The target was a single-stranded DNA-binding protein from Bacteroidota.

Target sequence: MESAINKVVLSGFAGADAEVKNLSGNQKLARVNLAVNEYYKNSSGEEVKKTQWFTLTFWNAKADLALEQIKKGTRLTIEGRLQTGSYEAKDGTKRFTTDIVVNEVAIKEIDLAN

Starting minibinder sequence: SIEDEVKKVVNEIYLLGKRKGKREGDFIVFNTVKFPHQKDENGNDKAIAYYFRAFYDLKTKIIFYKYKGAETFNSLEELLEKLKKIKKELEQ

This is the structural model for those sequences.
Amino acid sequence: MESAINKVVLSGFAGADAEVKNLSGNQKLARVNLAVNEYYKNSSGEEVKKTQWFTLTFWNAKADLALEQIKKGTRLTIEGRLQTGSYEAKDGTKRFTTDIVVNEVAIKEIDLAN
Amino acid sequence: SIEDEVKKVVNEIYLLGKRKGKREGDFIVFNTVKFPHQKDENGNDKAIAYYFRAFYDLKTKIIFYKYKGAETFNSLEELLEKLKKIKKELEQ
Repeated sequence: MESAINKVVLSGFAGADAEVKNLSGNQKLARVNLAVNEYYKNSSGEEVKKTQWFTLTFWNAKADLALEQIKKGTRLTIEGRLQTGSYEAKDGTKRFTTDIVVNEVAIKEIDLAN
Repeated sequence: SIEDEVKKVVNEIYLLGKRKGKREGDFIVFNTVKFPHQKDENGNDKAIAYYFRAFYDLKTKIIFYKYKGAETFNSLEELLEKLKKIKKELEQ
């Protein structure tokens, strides 16, 4: 069975420690807000930084990895897919979300071993 | 302690992997393992290994760990035996 292409690759840093939630059916997930910095020159020739924020979702075994390895400031590269959703807010309005479900993760560290 | 020995063998696996890894451009590429520091809900050590493919940048000494999977064991002793087997295979 073939699906349409849905693939995202991003590099950035975690804005906070990964947070894990246990769900029904022995499912668990972790959320990480990933900051992605982009640099460009404005009309005056000045270098400007723009930061975009993406919500990462790690399922099950990957959630355990995220909890252990992803802290505020951790640099990572992910490959995953976009996933849309919605929920009803407390005020009765419908809210729409777009998350990245992580398929692969690479963690950047400085090697301190001799 | 058994935990200390696990951490020692994990580090030895890392160093052996880095030394014997395949050169790919500016990187040394090898398989390695990490042992978690966090305890379970009951305050016990987690007998789990996380497996990675590592990309070590020779110029910057930055390392990238690509997650490959995990293995859970019934005890730290069983985990240690697995790690010793991995180390022995790397030494050959």

All structures and binding outcomes described here were computed, and none was measured experimentally.

The starting design served as the first template. Binder Lys34, on strand 2, was mutated to Gln. The lysine had formed a salt bridge with target Glu109 and a hydrogen bond to target Gln69. Introducing the mutation gave a decline in predicted binding, and the template was retained. The variant could not be placed reliably on the target, but loss of the positive charge facing Glu109 was a likely cause.

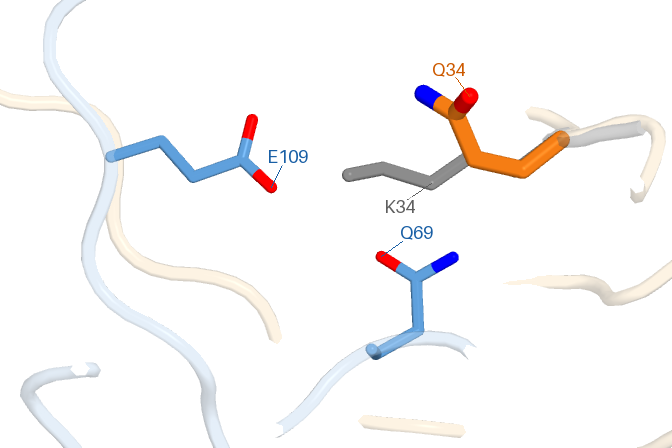
Binder Lys34 to Gln, overlaid on the template pose near target Gln69 and Glu109, with the old side chain gray, the new one orange and target residues blue. Only one of the repeated predictions is pictured each time, with dashes for its possible hydrogen bonds; some don't hold up in repeat predictions, and the text doesn't count them.

The same binder lysine, partner to target Gln69 and Glu109, was next mutated to Glu. Lys34 to Glu weakened predicted binding and was set aside. No dependable model of the complex emerged. A carboxylate here would remove the salt bridge and might also repel Glu109.

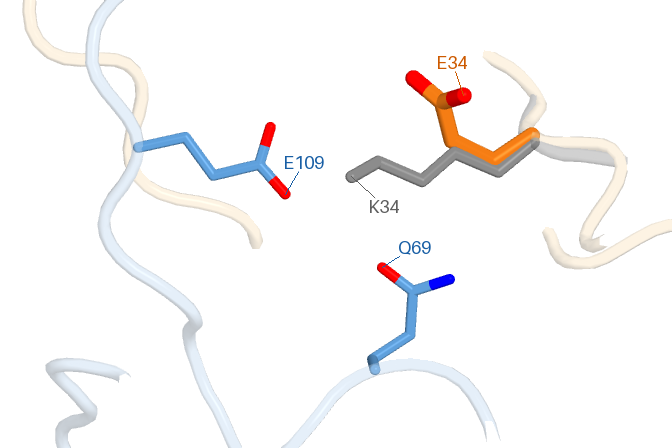
Binder Lys34 to Glu, overlaid on the template pose near target Gln69 and Glu109.

On strand 4, binder Tyr67 was mutated to Trp. The tyrosine had rested against target Leu65 and shared a backbone hydrogen bond with target Val105. Computed ranking placed the variant level with the template, which was kept. Tryptophan preserved those contacts and reached target Lys62, while binder Lys66 lost its salt bridge to target Glu104. The gain and loss may have offset each other.

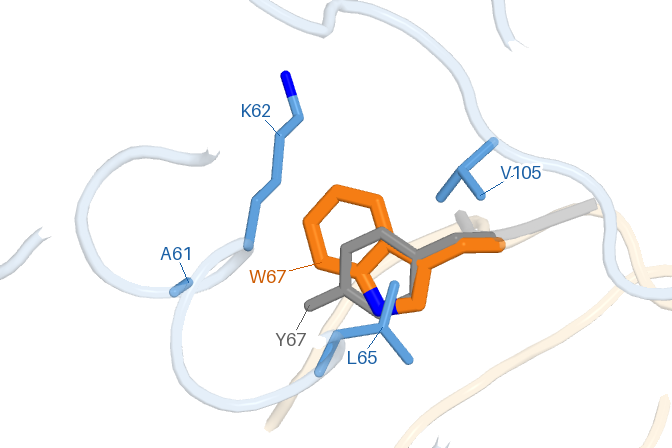
Binder Tyr67 to Trp, with target Ala61, Lys62, Leu65 and Val105.

Binder Tyr50 to Phe, on strand 3, was combined with Ile62 to Glu, on strand 4. Tyr50 had lain against target Leu65 and Glu68, and Ile62 against target Lys108. Introducing the pair gave a large improvement in predicted binding, and this variant became the template. Phe50 kept the earlier contacts and added target Asp64. Glu62 still lay along Lys108 and formed salt bridges with it and with target Arg75. Charge complementarity and removal of a hydroxyl that may have been costly to bury were both plausible contributors, but neither mutation was tested alone.

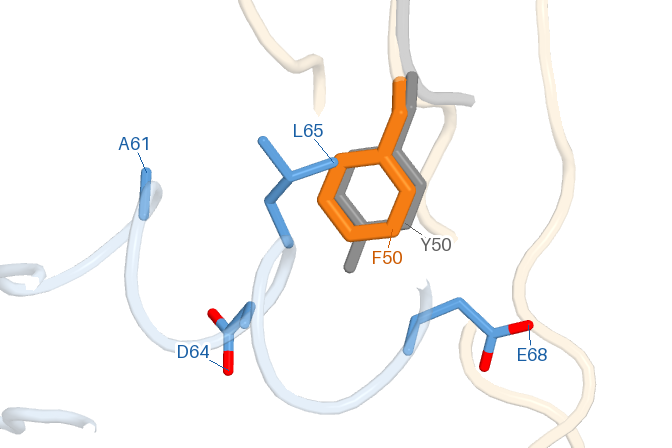
Binder Tyr50 to Phe, with target Ala61, Asp64, Leu65 and Glu68.

Binder Lys34, still paired with target Glu109 in the new template, was mutated to His. The mutation greatly weakened modelled binding and was not retained. Histidine contacted target Gln69 and hydrogen-bonded to it, but made no salt bridge. Being shorter and mostly neutral, it probably could not replace the lysine's interaction with Glu109.

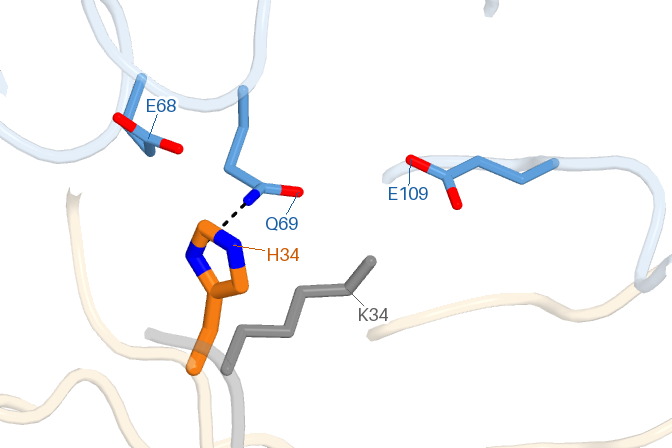
Binder Lys34 to His, with target Glu68, Gln69 and Glu109.

Another variant joined binder Lys34 to Tyr with Glu62 to Gln. Lys34 had been salt-bridged to target Glu109, and Glu62 to target Arg75 and Lys108. The prediction placed this variant far below the template, and it was dropped. Its binding geometry remained uncertain. Both mutations removed charges complementary to the target, which could explain the decline, although their shares could not be separated.

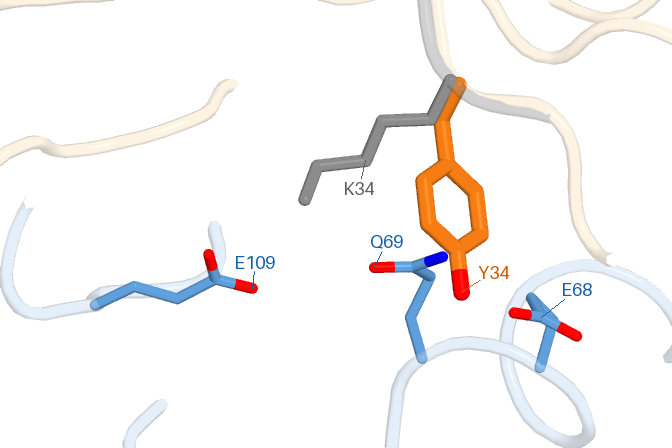
Binder Lys34 to Tyr, overlaid on the template pose near target Glu68, Gln69 and Glu109.

Binder Tyr67 was then mutated to Glu. In the template it packed against target Leu65 and Val105 and paired with the Val105 backbone. Introducing glutamate brought a steep fall in predicted binding, so the tyrosine stayed. The new contacts could not be assigned with confidence. Since tryptophan had been tolerated, this nonpolar patch appeared to suit a broad ring much better than a charged group that favors water.

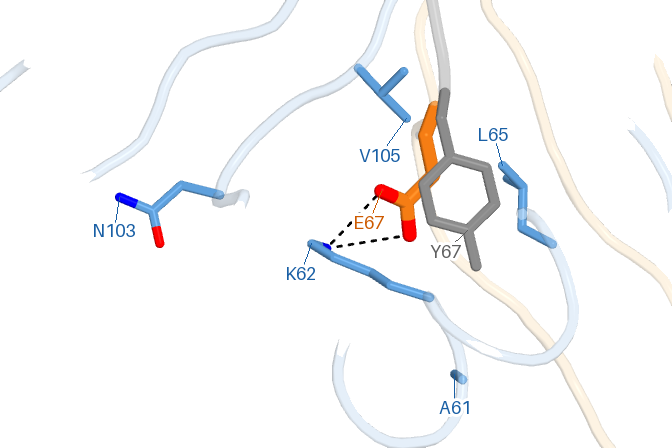
Binder Tyr67 to Glu, with target Ala61, Lys62, Leu65, Asn103 and Val105.

Binder Pro36 to Tyr, on strand 2, was tested with Lys61 to Ile, on strand 4. Pro36 had touched target Glu68, and Lys61 had shared a backbone hydrogen bond with target Asp111. Together the mutations sharply weakened predicted binding, and neither was kept. Without a trustworthy model of the complex, the contacts offered no explanation. A bulky ring may have fitted poorly at position 36, but an effect of Ile61 could not be excluded.

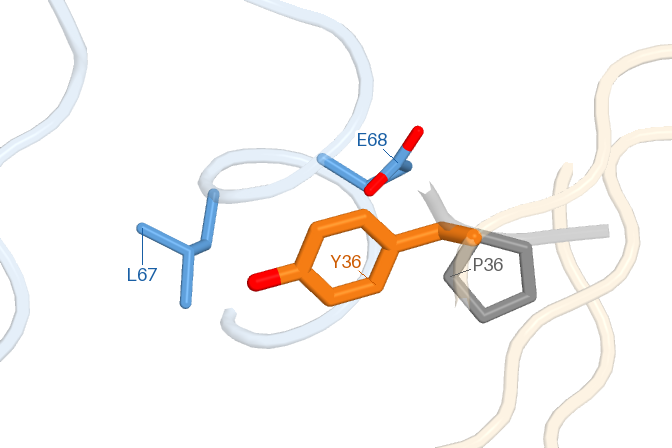
Binder Pro36 to Tyr, overlaid on the template pose near target Leu67 and Glu68.

On strand 3, binder Phe52, which lay against target Leu65, was mutated to Val. Computed ranking put the variant far below the template, which stood. No reliable bound arrangement was obtained. Valine is also hydrophobic, but was probably too short to cover Leu65 or to support the surrounding binder side chains as the ring had.

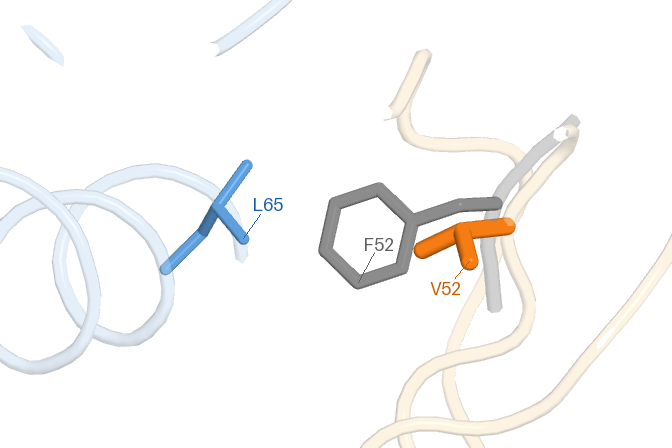
Binder Phe52 to Val, with target Leu65.

Binder Lys66, on strand 4, was mutated to Tyr. The lysine had formed a salt bridge with target Glu104. Introducing tyrosine lowered predicted binding, and the template was unchanged. The ring settled against target Ala106, and this packing apparently did not make up for the loss of a positive charge near Glu104.

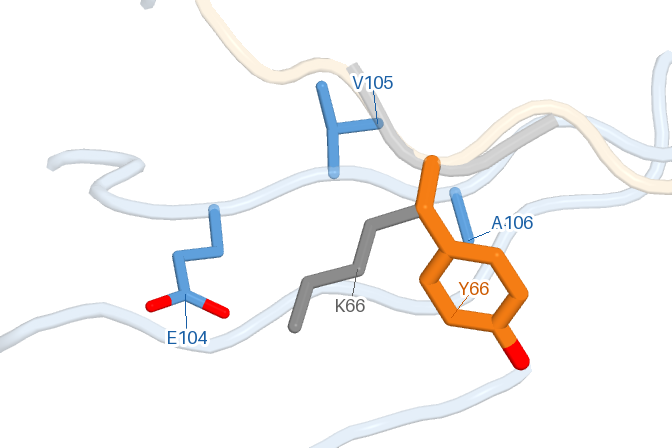
Binder Lys66 to Tyr, with target Glu104, Val105 and Ala106.

Binder Phe50 to Leu was paired with Tyr65 to Lys, on strand 4. Phe50 had contacted target Asp64, Leu65 and Glu68, while Tyr65 had lain against target Glu109 and paired with the backbone of target Ile107. The combination weakened modelled binding and was not carried forward. Leu50 touched only Leu65. Lys65 kept the backbone bond, hydrogen-bonded to target Gln69 and formed a salt bridge with Glu109, whereas binder Lys34 lost its own bridge to that residue. Binder Tyr67 gained contact with target Lys62. Reduced packing at position 50, competition between the lysines, or both could have been responsible.

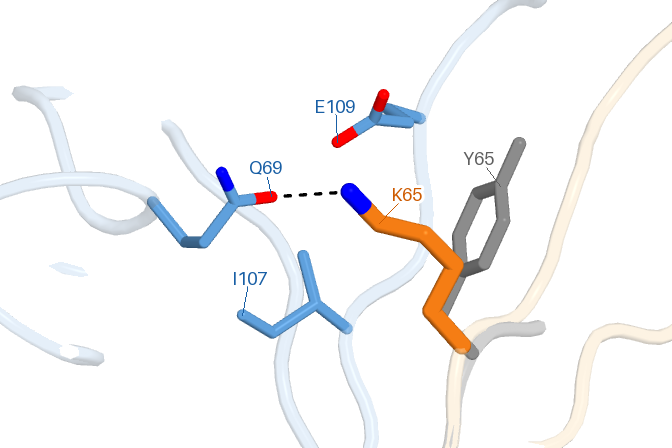
Binder Tyr65 to Lys, with target Gln69, Ile107 and Glu109.

In helix 1, binder Leu15, which only grazed target Ala113 and Asn114, was mutated to Tyr. The prediction ranked this variant below the template, and leucine was retained. Tyrosine made only marginal contact with Ala113. These slight contacts did not explain the decline.

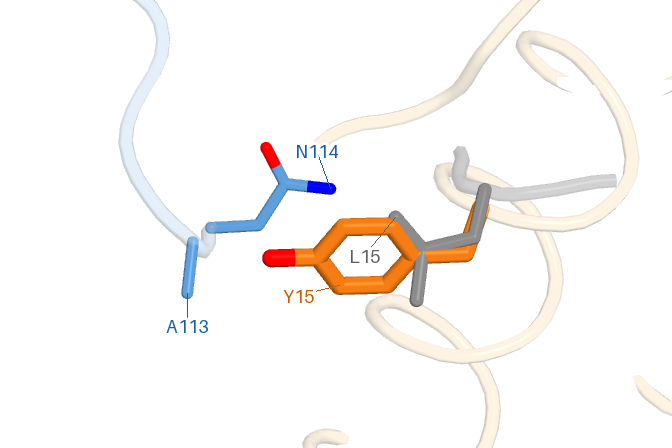
Binder Leu15 to Tyr, with target Ala113 and Asn114.

Binder Pro36, which rested against target Glu68, was mutated to Met. Introducing methionine improved predicted binding, and the variant became the template. Met36 contacted target Leu67 as well as Glu68. Elsewhere, binder Ile48 gained packing against target Asp64, and binder Tyr67 against target Lys62. A long, flexible nonpolar side chain probably reached helix surface that proline could not. It may also have adapted more easily than the rigid tyrosine tried earlier, although that variant had carried another mutation.

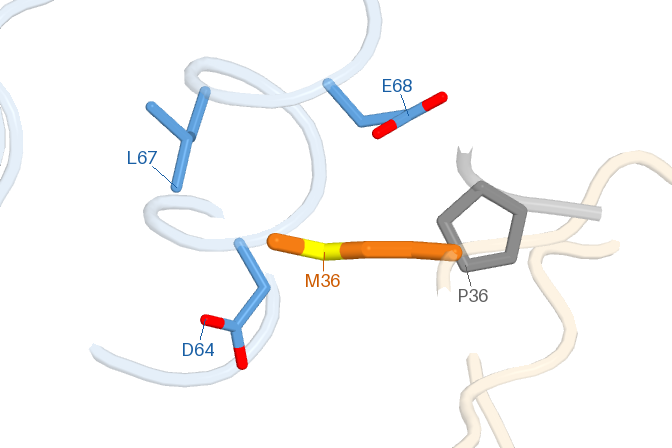
Binder Pro36 to Met, with target Asp64, Leu67 and Glu68.

Binder Tyr14, in helix 1, was mutated to Ser. The tyrosine had hydrogen-bonded to target Asp111 and packed against both Asp111 and Ala113. The mutation left predicted binding about as it was and was not adopted. Serine made no persistent contact with the target, and binder Ile63 lost its packing against target Glu109. Binder Tyr56, however, gained a hydrogen bond to Asp111, which may have compensated.

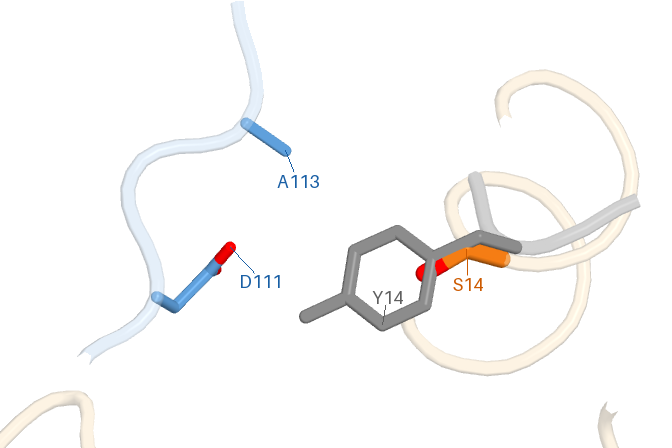
Binder Tyr14 to Ser, with target Asp111 and Ala113.

Binder Lys61 to Trp and Tyr65 to Leu were made together. The original residues had shared backbone hydrogen bonds with target Asp111 and Ile107, respectively, and Tyr65 had also touched target Glu109. Computed ranking placed the variant level with the template, which remained in use. Both backbone bonds persisted, although position 65 no longer packed against Glu109. These positions seemed to contribute mainly through strand pairing, which different side chains can support.

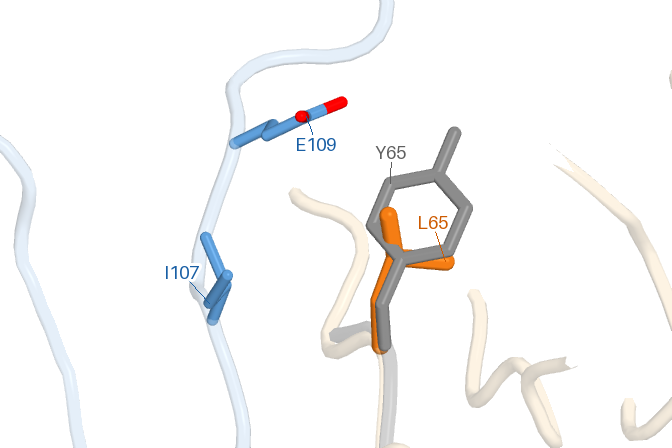
Binder Tyr65 to Leu, with target Ile107 and Glu109.

On strand 2, binder Gln38 was mutated to Ser. It had contacted target Glu68 in the starting design, but in the template it merely brushed target Leu67. Introducing serine produced no appreciable shift in predicted binding, and glutamine was kept. Ser38 had no stable target contact, consistent with a position that had become peripheral.

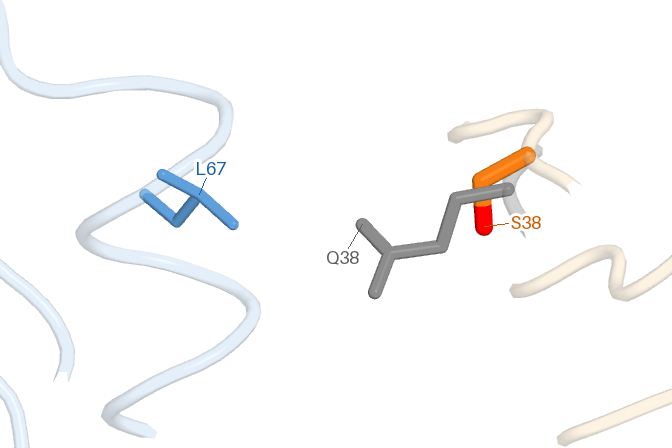
Binder Gln38 to Ser, with target Leu67.

Binder Phe64, on strand 4, was mutated to Ile. Its ring had lain against target Lys108. The mutation strengthened predicted binding and was carried forward. Isoleucine packed against the same lysine, so the contacts alone did not account for the gain. Its β-branched side chain favors extended backbones and may have steadied the strand that paired with the target.

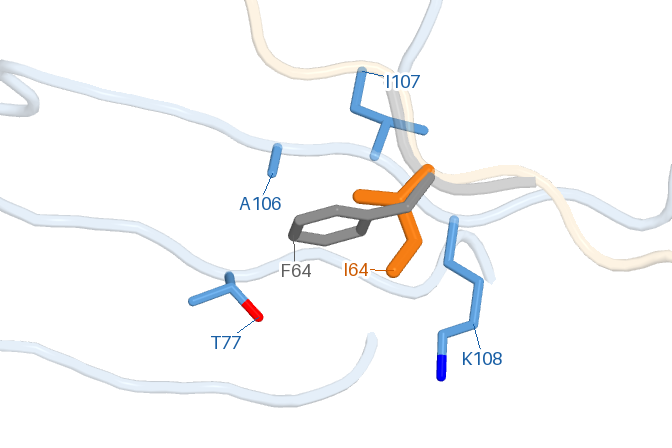
Binder Phe64 to Ile, with target Thr77, Ala106, Ile107 and Lys108.

This variant was the best overall, combining Pro36 to Met, Tyr50 to Phe, Ile62 to Glu and Phe64 to Ile. It was predicted to bind far better than the starting design, and its interface was modelled with confidence.

Final minibinder sequence: SIEDEVKKVVNEIYLLGKRKGKREGDFIVFNTVKFMHQKDENGNDKAIAFYFRAFYDLKTKEIIYKYKGAETFNSLEELLEKLKKIKKELEQ

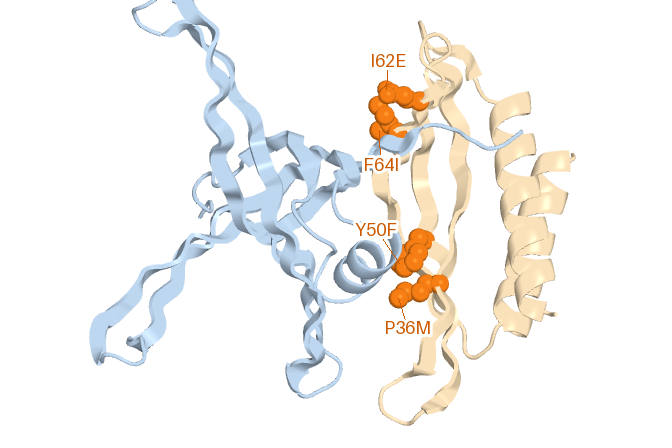
The final complex, with the target pale blue, the binder pale orange and side chains that differ from the start shown as orange spheres.

The predictions favored a binder whose strand 4 paired with the target backbone, joining binder positions 61, 63, 65 and 67 to target Asp111, Glu109, Ile107 and Val105. Beside this pairing, they favored aromatic residues at binder positions 50, 52 and 67 to cover target Leu65, with either Tyr or Trp accepted at 67. A flexible Met at binder position 36 extended the packing across target Asp64, Leu67 and Glu68, and Ile was preferred to Phe at binder position 64, against target Lys108.

The favored charges complemented those of the target: binder Lys34 faced Glu109, binder Lys66 faced Glu104, and binder Glu62 faced Lys108. The evidence was firmest for Lys34, where every replacement ranked lower. Glu62 had been introduced only together with Phe50, and its bridge to target Arg75 was absent from the final model. Binder Lys18 also paired with target Asp111 but was never varied.

Binder positions 14, 38, 61 and 65 accepted some substitutions with little predicted effect. The predictions argued against replacing Lys34 or Lys66, shrinking Phe52, or placing an acid at position 67 or Tyr at position 15. On the weaker evidence of combined mutations, they also advised caution over Tyr at 36, Leu at 50, Ile at 61, a neutral residue at 62, and a lysine at 65 that could compete for target Glu109.